# Design review: a nanobody against ribosomal protein bS6

The starting design was a 118-residue nanobody modelled against a helix and adjoining strand of the alphaproteobacterial small ribosomal subunit protein bS6. All structures and binding effects here, however plausible, were computed rather than measured.

Target sequence: MSKYESVYIARQDFSTAQVEALNEKLNETLVGLGATVAKTEYWGLRSLTYRVKKNRKGHYTLFQIDADKDAIAEYERQMRFNEDVLRQMTVKVDAFEEEQSAILRNRDERGSRGPRRSGPRQ

Starting nanobody: QLQLVESGGGLVQAGGSLRLSCTASGSAYAMGWFRQGPGKEREFVASILVKDGTTYYADSVKGRFTISRDNAKNTLYLQMNSLKSEDTAVYYCAAYKKTGTLWSYRHWGKGTRVTVSS

Numbering is sequential along each chain, and residues belong to the nanobody unless marked as the target's.

F34, F44, S47 and Y56 surrounded the helix end at target G32, L33 and G34. Y29 and K51 engaged target E28, K98 formed a salt bridge with target E24, and Y96 and Y105 met target V31. W103 lay across the helix and paired its backbone with target V37.

## 1. Y56Q and K98R

The Y56Q/K98R variant was predicted to bind far worse and was dropped. Y56 had covered target G32 and L33, and K98 had paired with target E24. The variant could not be placed reliably, leaving each change's role unclear.

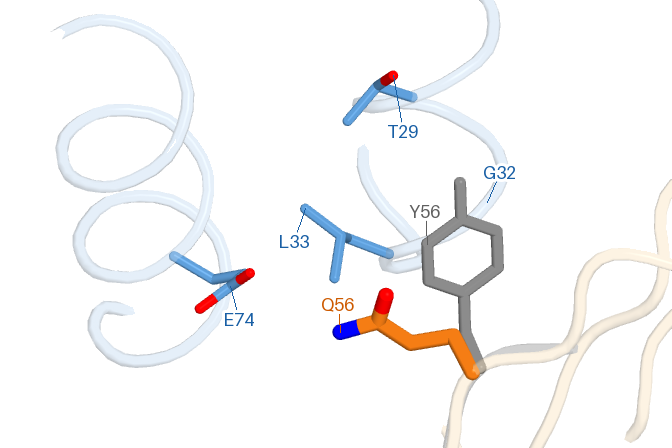
Y56Q overlaid on the parent's pose near target T29, G32 and L33, with the old side chain gray, the new orange and target residues blue. In every panel, a dashed line is a polar contact in that particular model; the text goes by what most predictions agree on, which may be fewer bonds.

## 2. S104T

Predicted affinity following S104T turned out higher, and this variant became the parent. Serine had rested against target T36 on the strand. Threonine kept that contact and added a hydrogen bond, perhaps because its methyl group helped orient the hydroxyl.

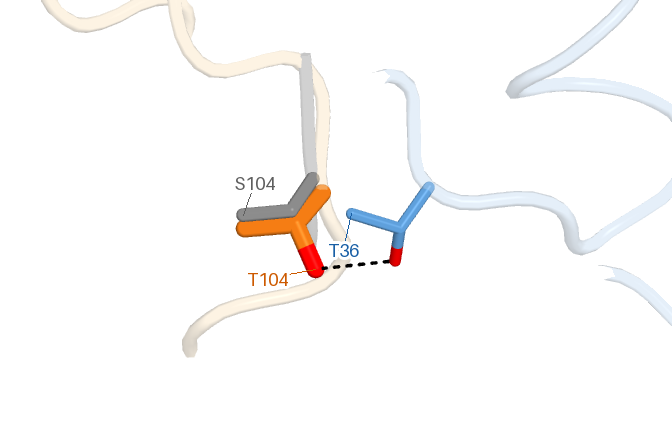
S104T beside target T36.

## 3. Y29K and T104N

Placed in the parent, Y29K and T104N sharply weakened modelled binding and were discarded. Position 29 traded its hydrogen bond and packing with target E28 for a salt bridge with target E24. N104 touched target T36 without hydrogen bonding, and E41 lost its bond to the backbone of target M1. The new charge pair apparently could not offset these losses.

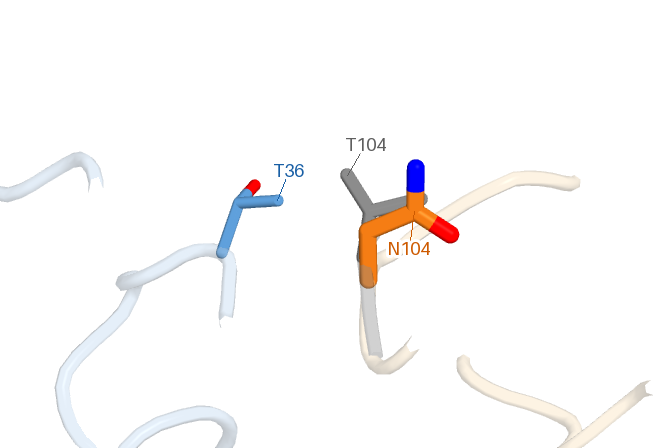
T104N beside target T36.

## 4. L49I

Upon L49I, the complex was predicted to form more readily, and the change was kept. Leucine had only grazed target E28, whereas isoleucine settled against it, suggesting that branching nearer the backbone fitted the helix better. The gain came although D52 now sat near the similarly charged target E28 and E41 lost its bond to target M1.

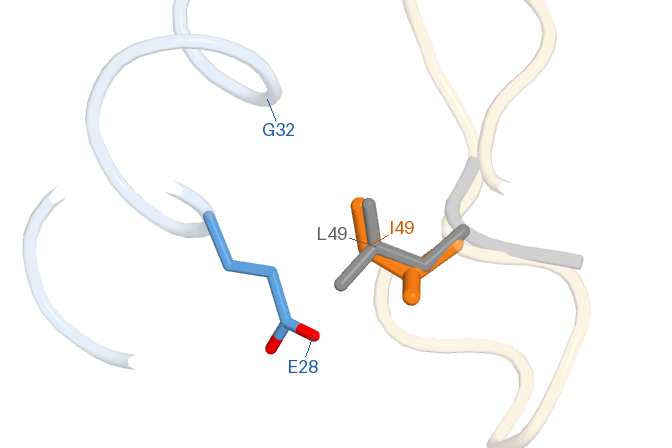
L49I near target E28 and G32.

## 5. Y29L and Y96T

For this binder, Y29L with Y96T was predicted to be roughly neutral, so the parent stayed. L29 and I49 lost contact with target E28, as did L102 with target A38. T96 still reached target V31, and Y105 gained contact with target G34, which may have compensated.

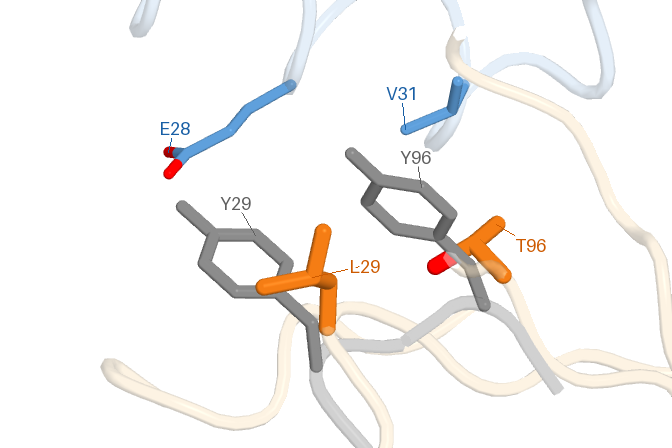
Y96T and Y29L with target E28 and V31.

## 6. S47R and T104I

My read on S47R with T104I was a large predicted loss in affinity, and neither was kept. The changes removed hydroxyls that had bonded to the backbone of target G32 and to target T36, respectively. No dependable pose emerged to show which mattered more.

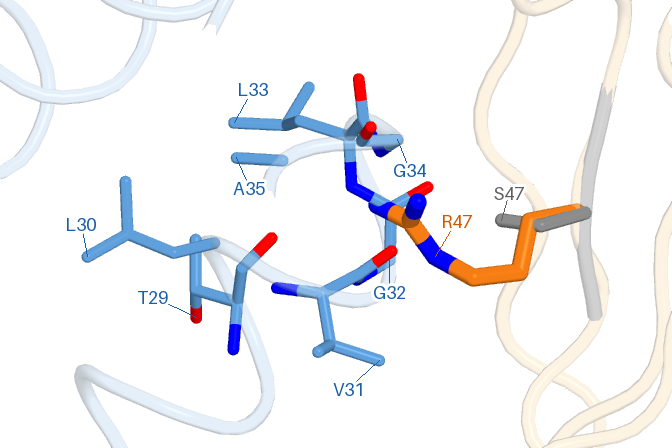
S47R overlaid on the parent's pose near target T29 through A35.

## 7. W103Y

The W103Y variant was dropped, with weaker predicted binding. Tyrosine retained contact with target N27 and backbone pairing with target V37, but lost target E24, E28 and V31. In this pose, the smaller ring probably gave up helix coverage with nothing in return.

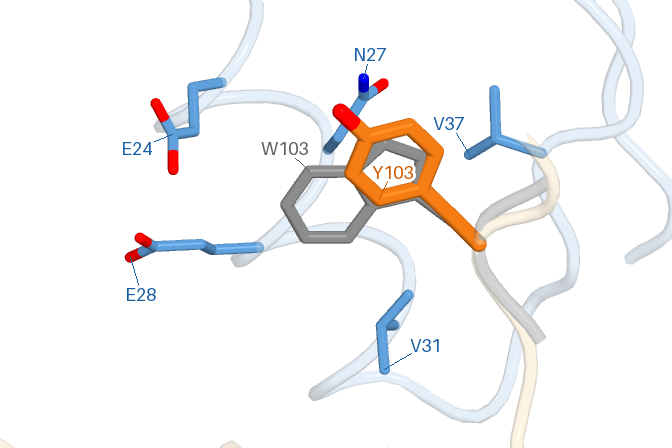
W103Y among target E24, N27, E28, V31 and V37.

## 8. K97E

Computed affinity following K97E came out lower, so lysine stayed. Neither residue held a steady contact with the target, and the contacts did not explain the cost of this charge reversal.

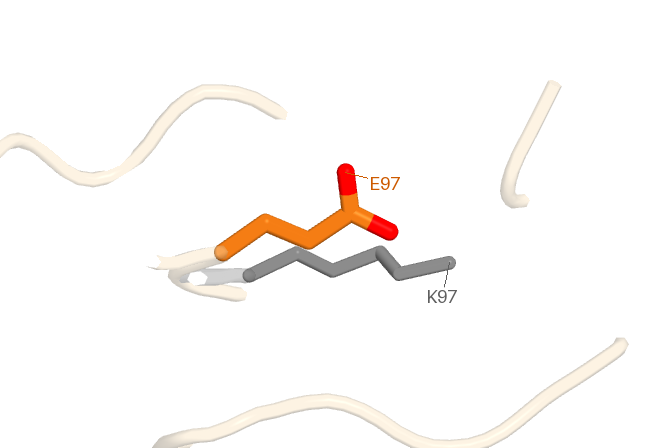
K97E, with no target residue near enough to draw.

## 9. D52S and W103V

Together, D52S and W103V shifted predicted binding favorably and were carried forward. S52 removed a negative charge beside target E28, plausibly easing repulsion. V103 gave up tryptophan's helix contacts and sat against target A38.

The pose shifted, and T104 now supplied the backbone pairing with target V37. Y29 gained contact with target V31, Y96 with target T36, and L102 with target N23. Target E28 lost its hydrogen bond to binder Y29 and salt bridge to binder K51, while Y56 left target T29. Neither change could be credited alone.

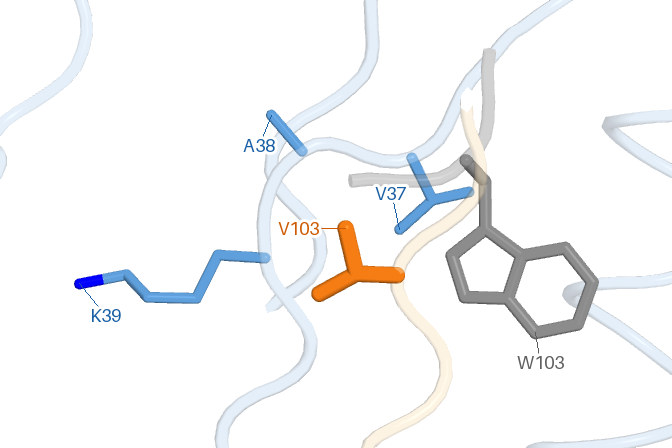
W103V near target V37, A38 and K39, with the old binder overlaid on the new pose.

## 10. S47T

Upon S47T, the complex was expected to form about as readily, and serine was retained. Both residues nestled against target G32 and hydrogen bonded to its backbone, so the extra methyl seemed tolerated but unhelpful.

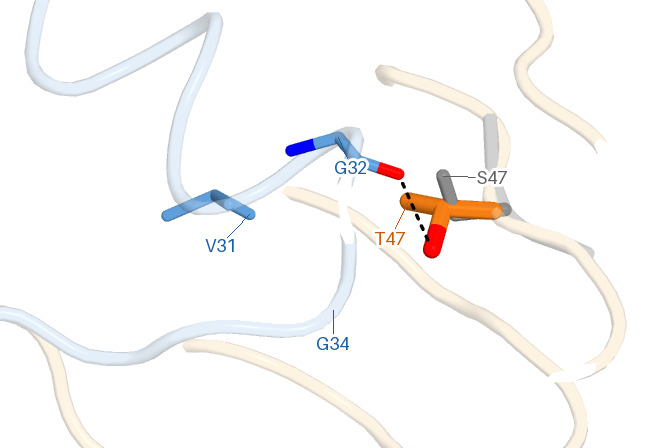
S47T beside target V31, G32 and G34.

## 11. Y56H and R106E

Y56H with R106E greatly hindered modelled binding and was discarded. H56 kept contact with target G32 and added target L33, but E106 lost arginine's hydrogen bond to the backbone of target G34 and its contact with target T36. The pose moved, exchanging the recently gained contacts of Y29, Y96 and L102 for others. Losing arginine was a plausible cause, though this variant did not isolate it.

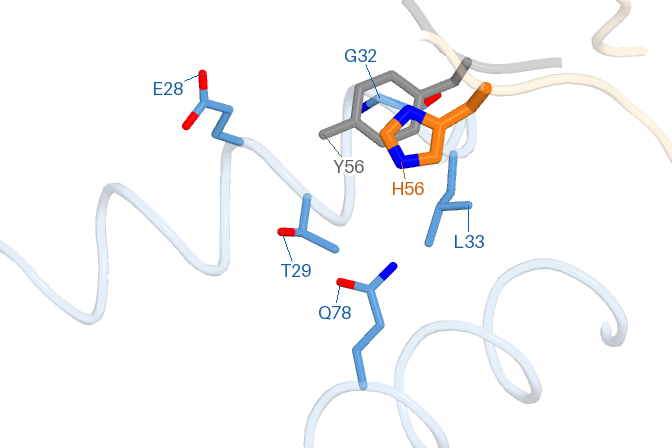
Y56H near target E28, T29, G32 and L33.

## 12. S47R

I read S47R alone as a large loss in predicted affinity, and the parent stood. Serine had bonded closely to target G32, while arginine yielded no trustworthy pose. Since threonine was tolerated, the long, charged side chain probably did not fit against the helix end.

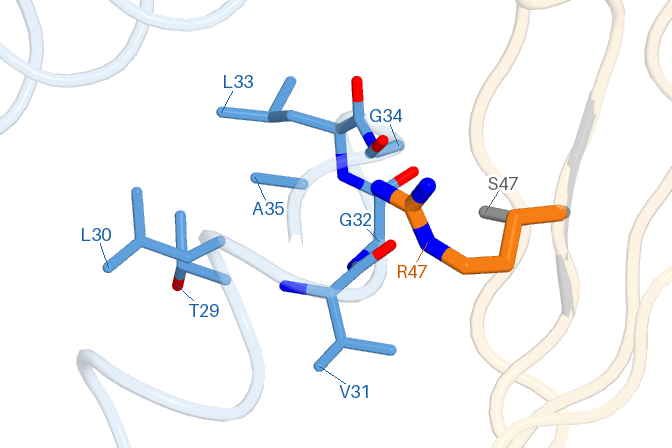
S47R superimposed on the parent's pose beside target T29 through A35.

## 13. R106Y

The R106Y variant was predicted to bind far worse and was set aside. Tyrosine only brushed target G34, A35 and T36, losing the hydrogen bond to the backbone of target G34. Y96 also lost target T36. Arginine's flexible reach and hydrogen-bond donors apparently suited this loop better than a rigid ring.

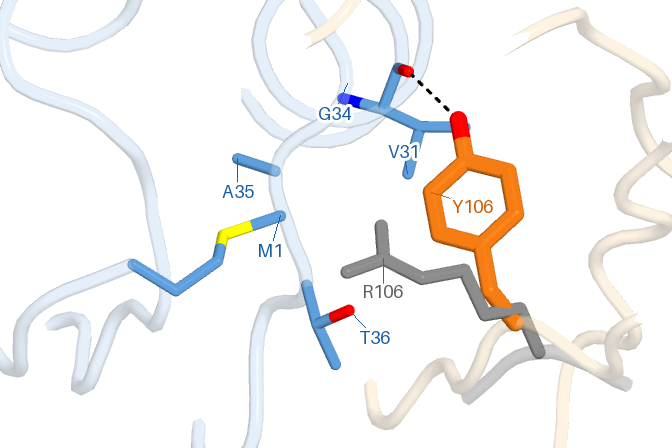
R106Y near target G34, A35 and T36.

## 14. L102T and T104S

Expected affinity following L102T and T104S was lower, and neither was adopted. T102 lost contact with target N23 and E24, and its backbone no longer bonded to target N27. S104 preserved the bonds to target V37 but lost target V31. Both changes reduced nonpolar surface against the helix, so either could have contributed.

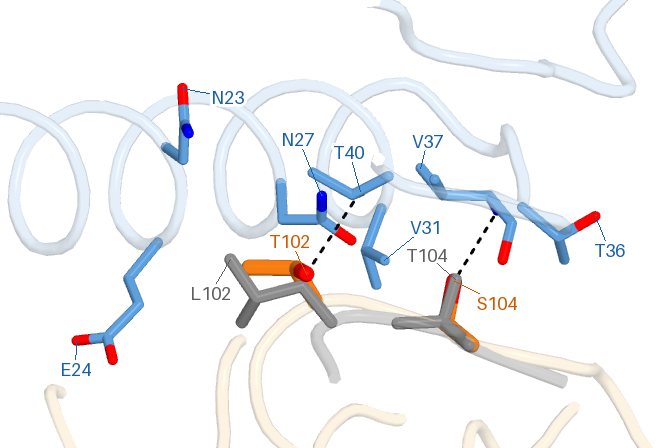
L102T and T104S with target N23, E24, N27, V31, V37 and T40.

## 15. S52A and Y56I

In the parent, S52A and Y56I made computed binding much weaker and were rejected. A52 skimmed target E28 as serine had, and I56 still met target G32. These similar contacts left the loss unexplained.

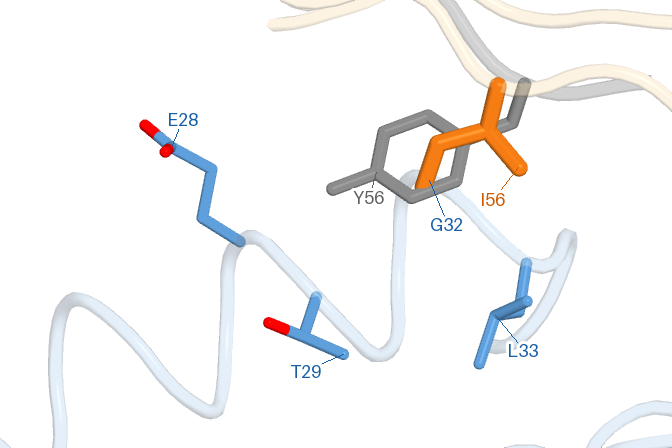
Y56I near target E28, T29, G32 and L33.

## 16. Y56S

Upon Y56S, the complex was predicted to form far less readily, so tyrosine stayed. Serine replaced packing against target G32 with a hydrogen bond to its backbone. Glycine leaves a flat, exposed patch on a helix, which a broad ring probably covered better.

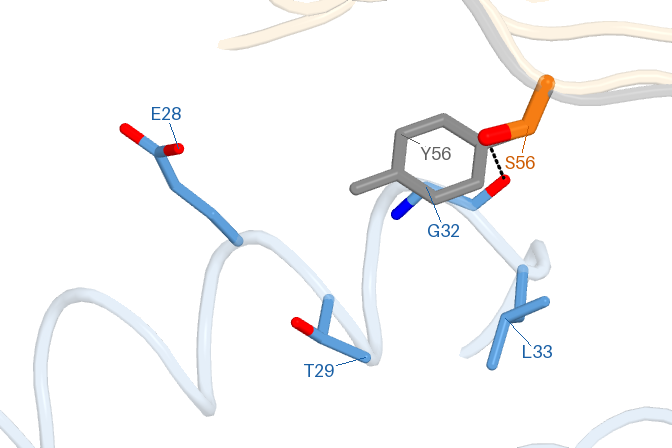
Y56S near target E28, T29, G32 and L33.

## 17. T104E

T104E severely hindered predicted binding and was not kept. Glutamate lost the contact with target V31 and the bonds to target V37, merely grazing target T36. L102 also lost its backbone bonds to target N27 and T40. Despite new helix contacts from Y29 and V103, the longer, charged side chain appeared to disrupt pairing along the strand.

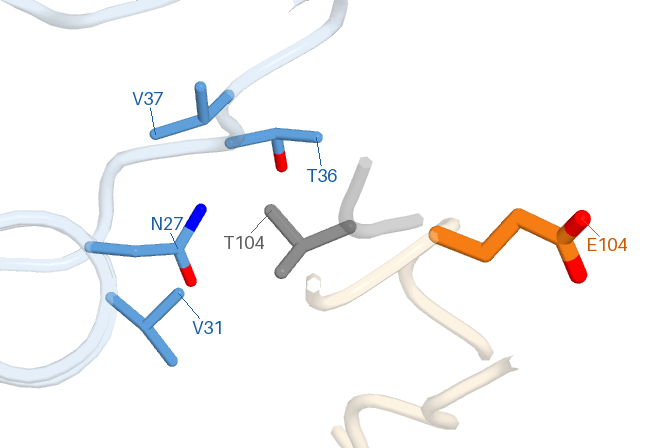
T104E near target N27, V31, T36 and V37.

## The final design

The best design was variant 9, carrying L49I, D52S, W103V and S104T. It was predicted to bind far better than the start, with a confidently modelled interface.

Final sequence: QLQLVESGGGLVQAGGSLRLSCTASGSAYAMGWFRQGPGKEREFVASIIVKSGTTYYADSVKGRFTISRDNAKNTLYLQMNSLKSEDTAVYYCAAYKKTGTLVTYRHWGKGTRVTVSS

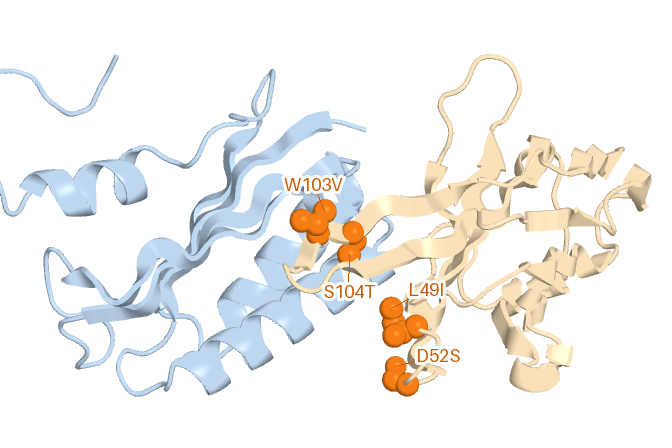
The whole final complex, with the target pale blue, the binder pale orange and side chains that differ from the start as orange spheres.

## What this target wants

At the helix end, the predictions favor a small hydroxyl residue at binder position 47, bonding to the backbone of target G32, and tyrosine at 56 covering that glycine. R106 is preferred for reaching the backbone of target G34. F34 and F44 also line this region but were never varied.

Along the strand, they favor backbone hydrogen bonds from binder residues 102 and 104. Threonine suits 104, while leucine at 102 and valine at 103 have support only from paired changes. Beside target E28, isoleucine is preferred at 49, and possibly an uncharged residue at 52. Y29 and Y96 contact target V31 but tolerated joint replacement in the earlier pose.

The predictions argue against arginine at 47, serine at 56, glutamate at 97 or 104, and replacing R106. Overall, they favor close packing and backbone hydrogen bonds, and a new polar contact did not make up for losing them.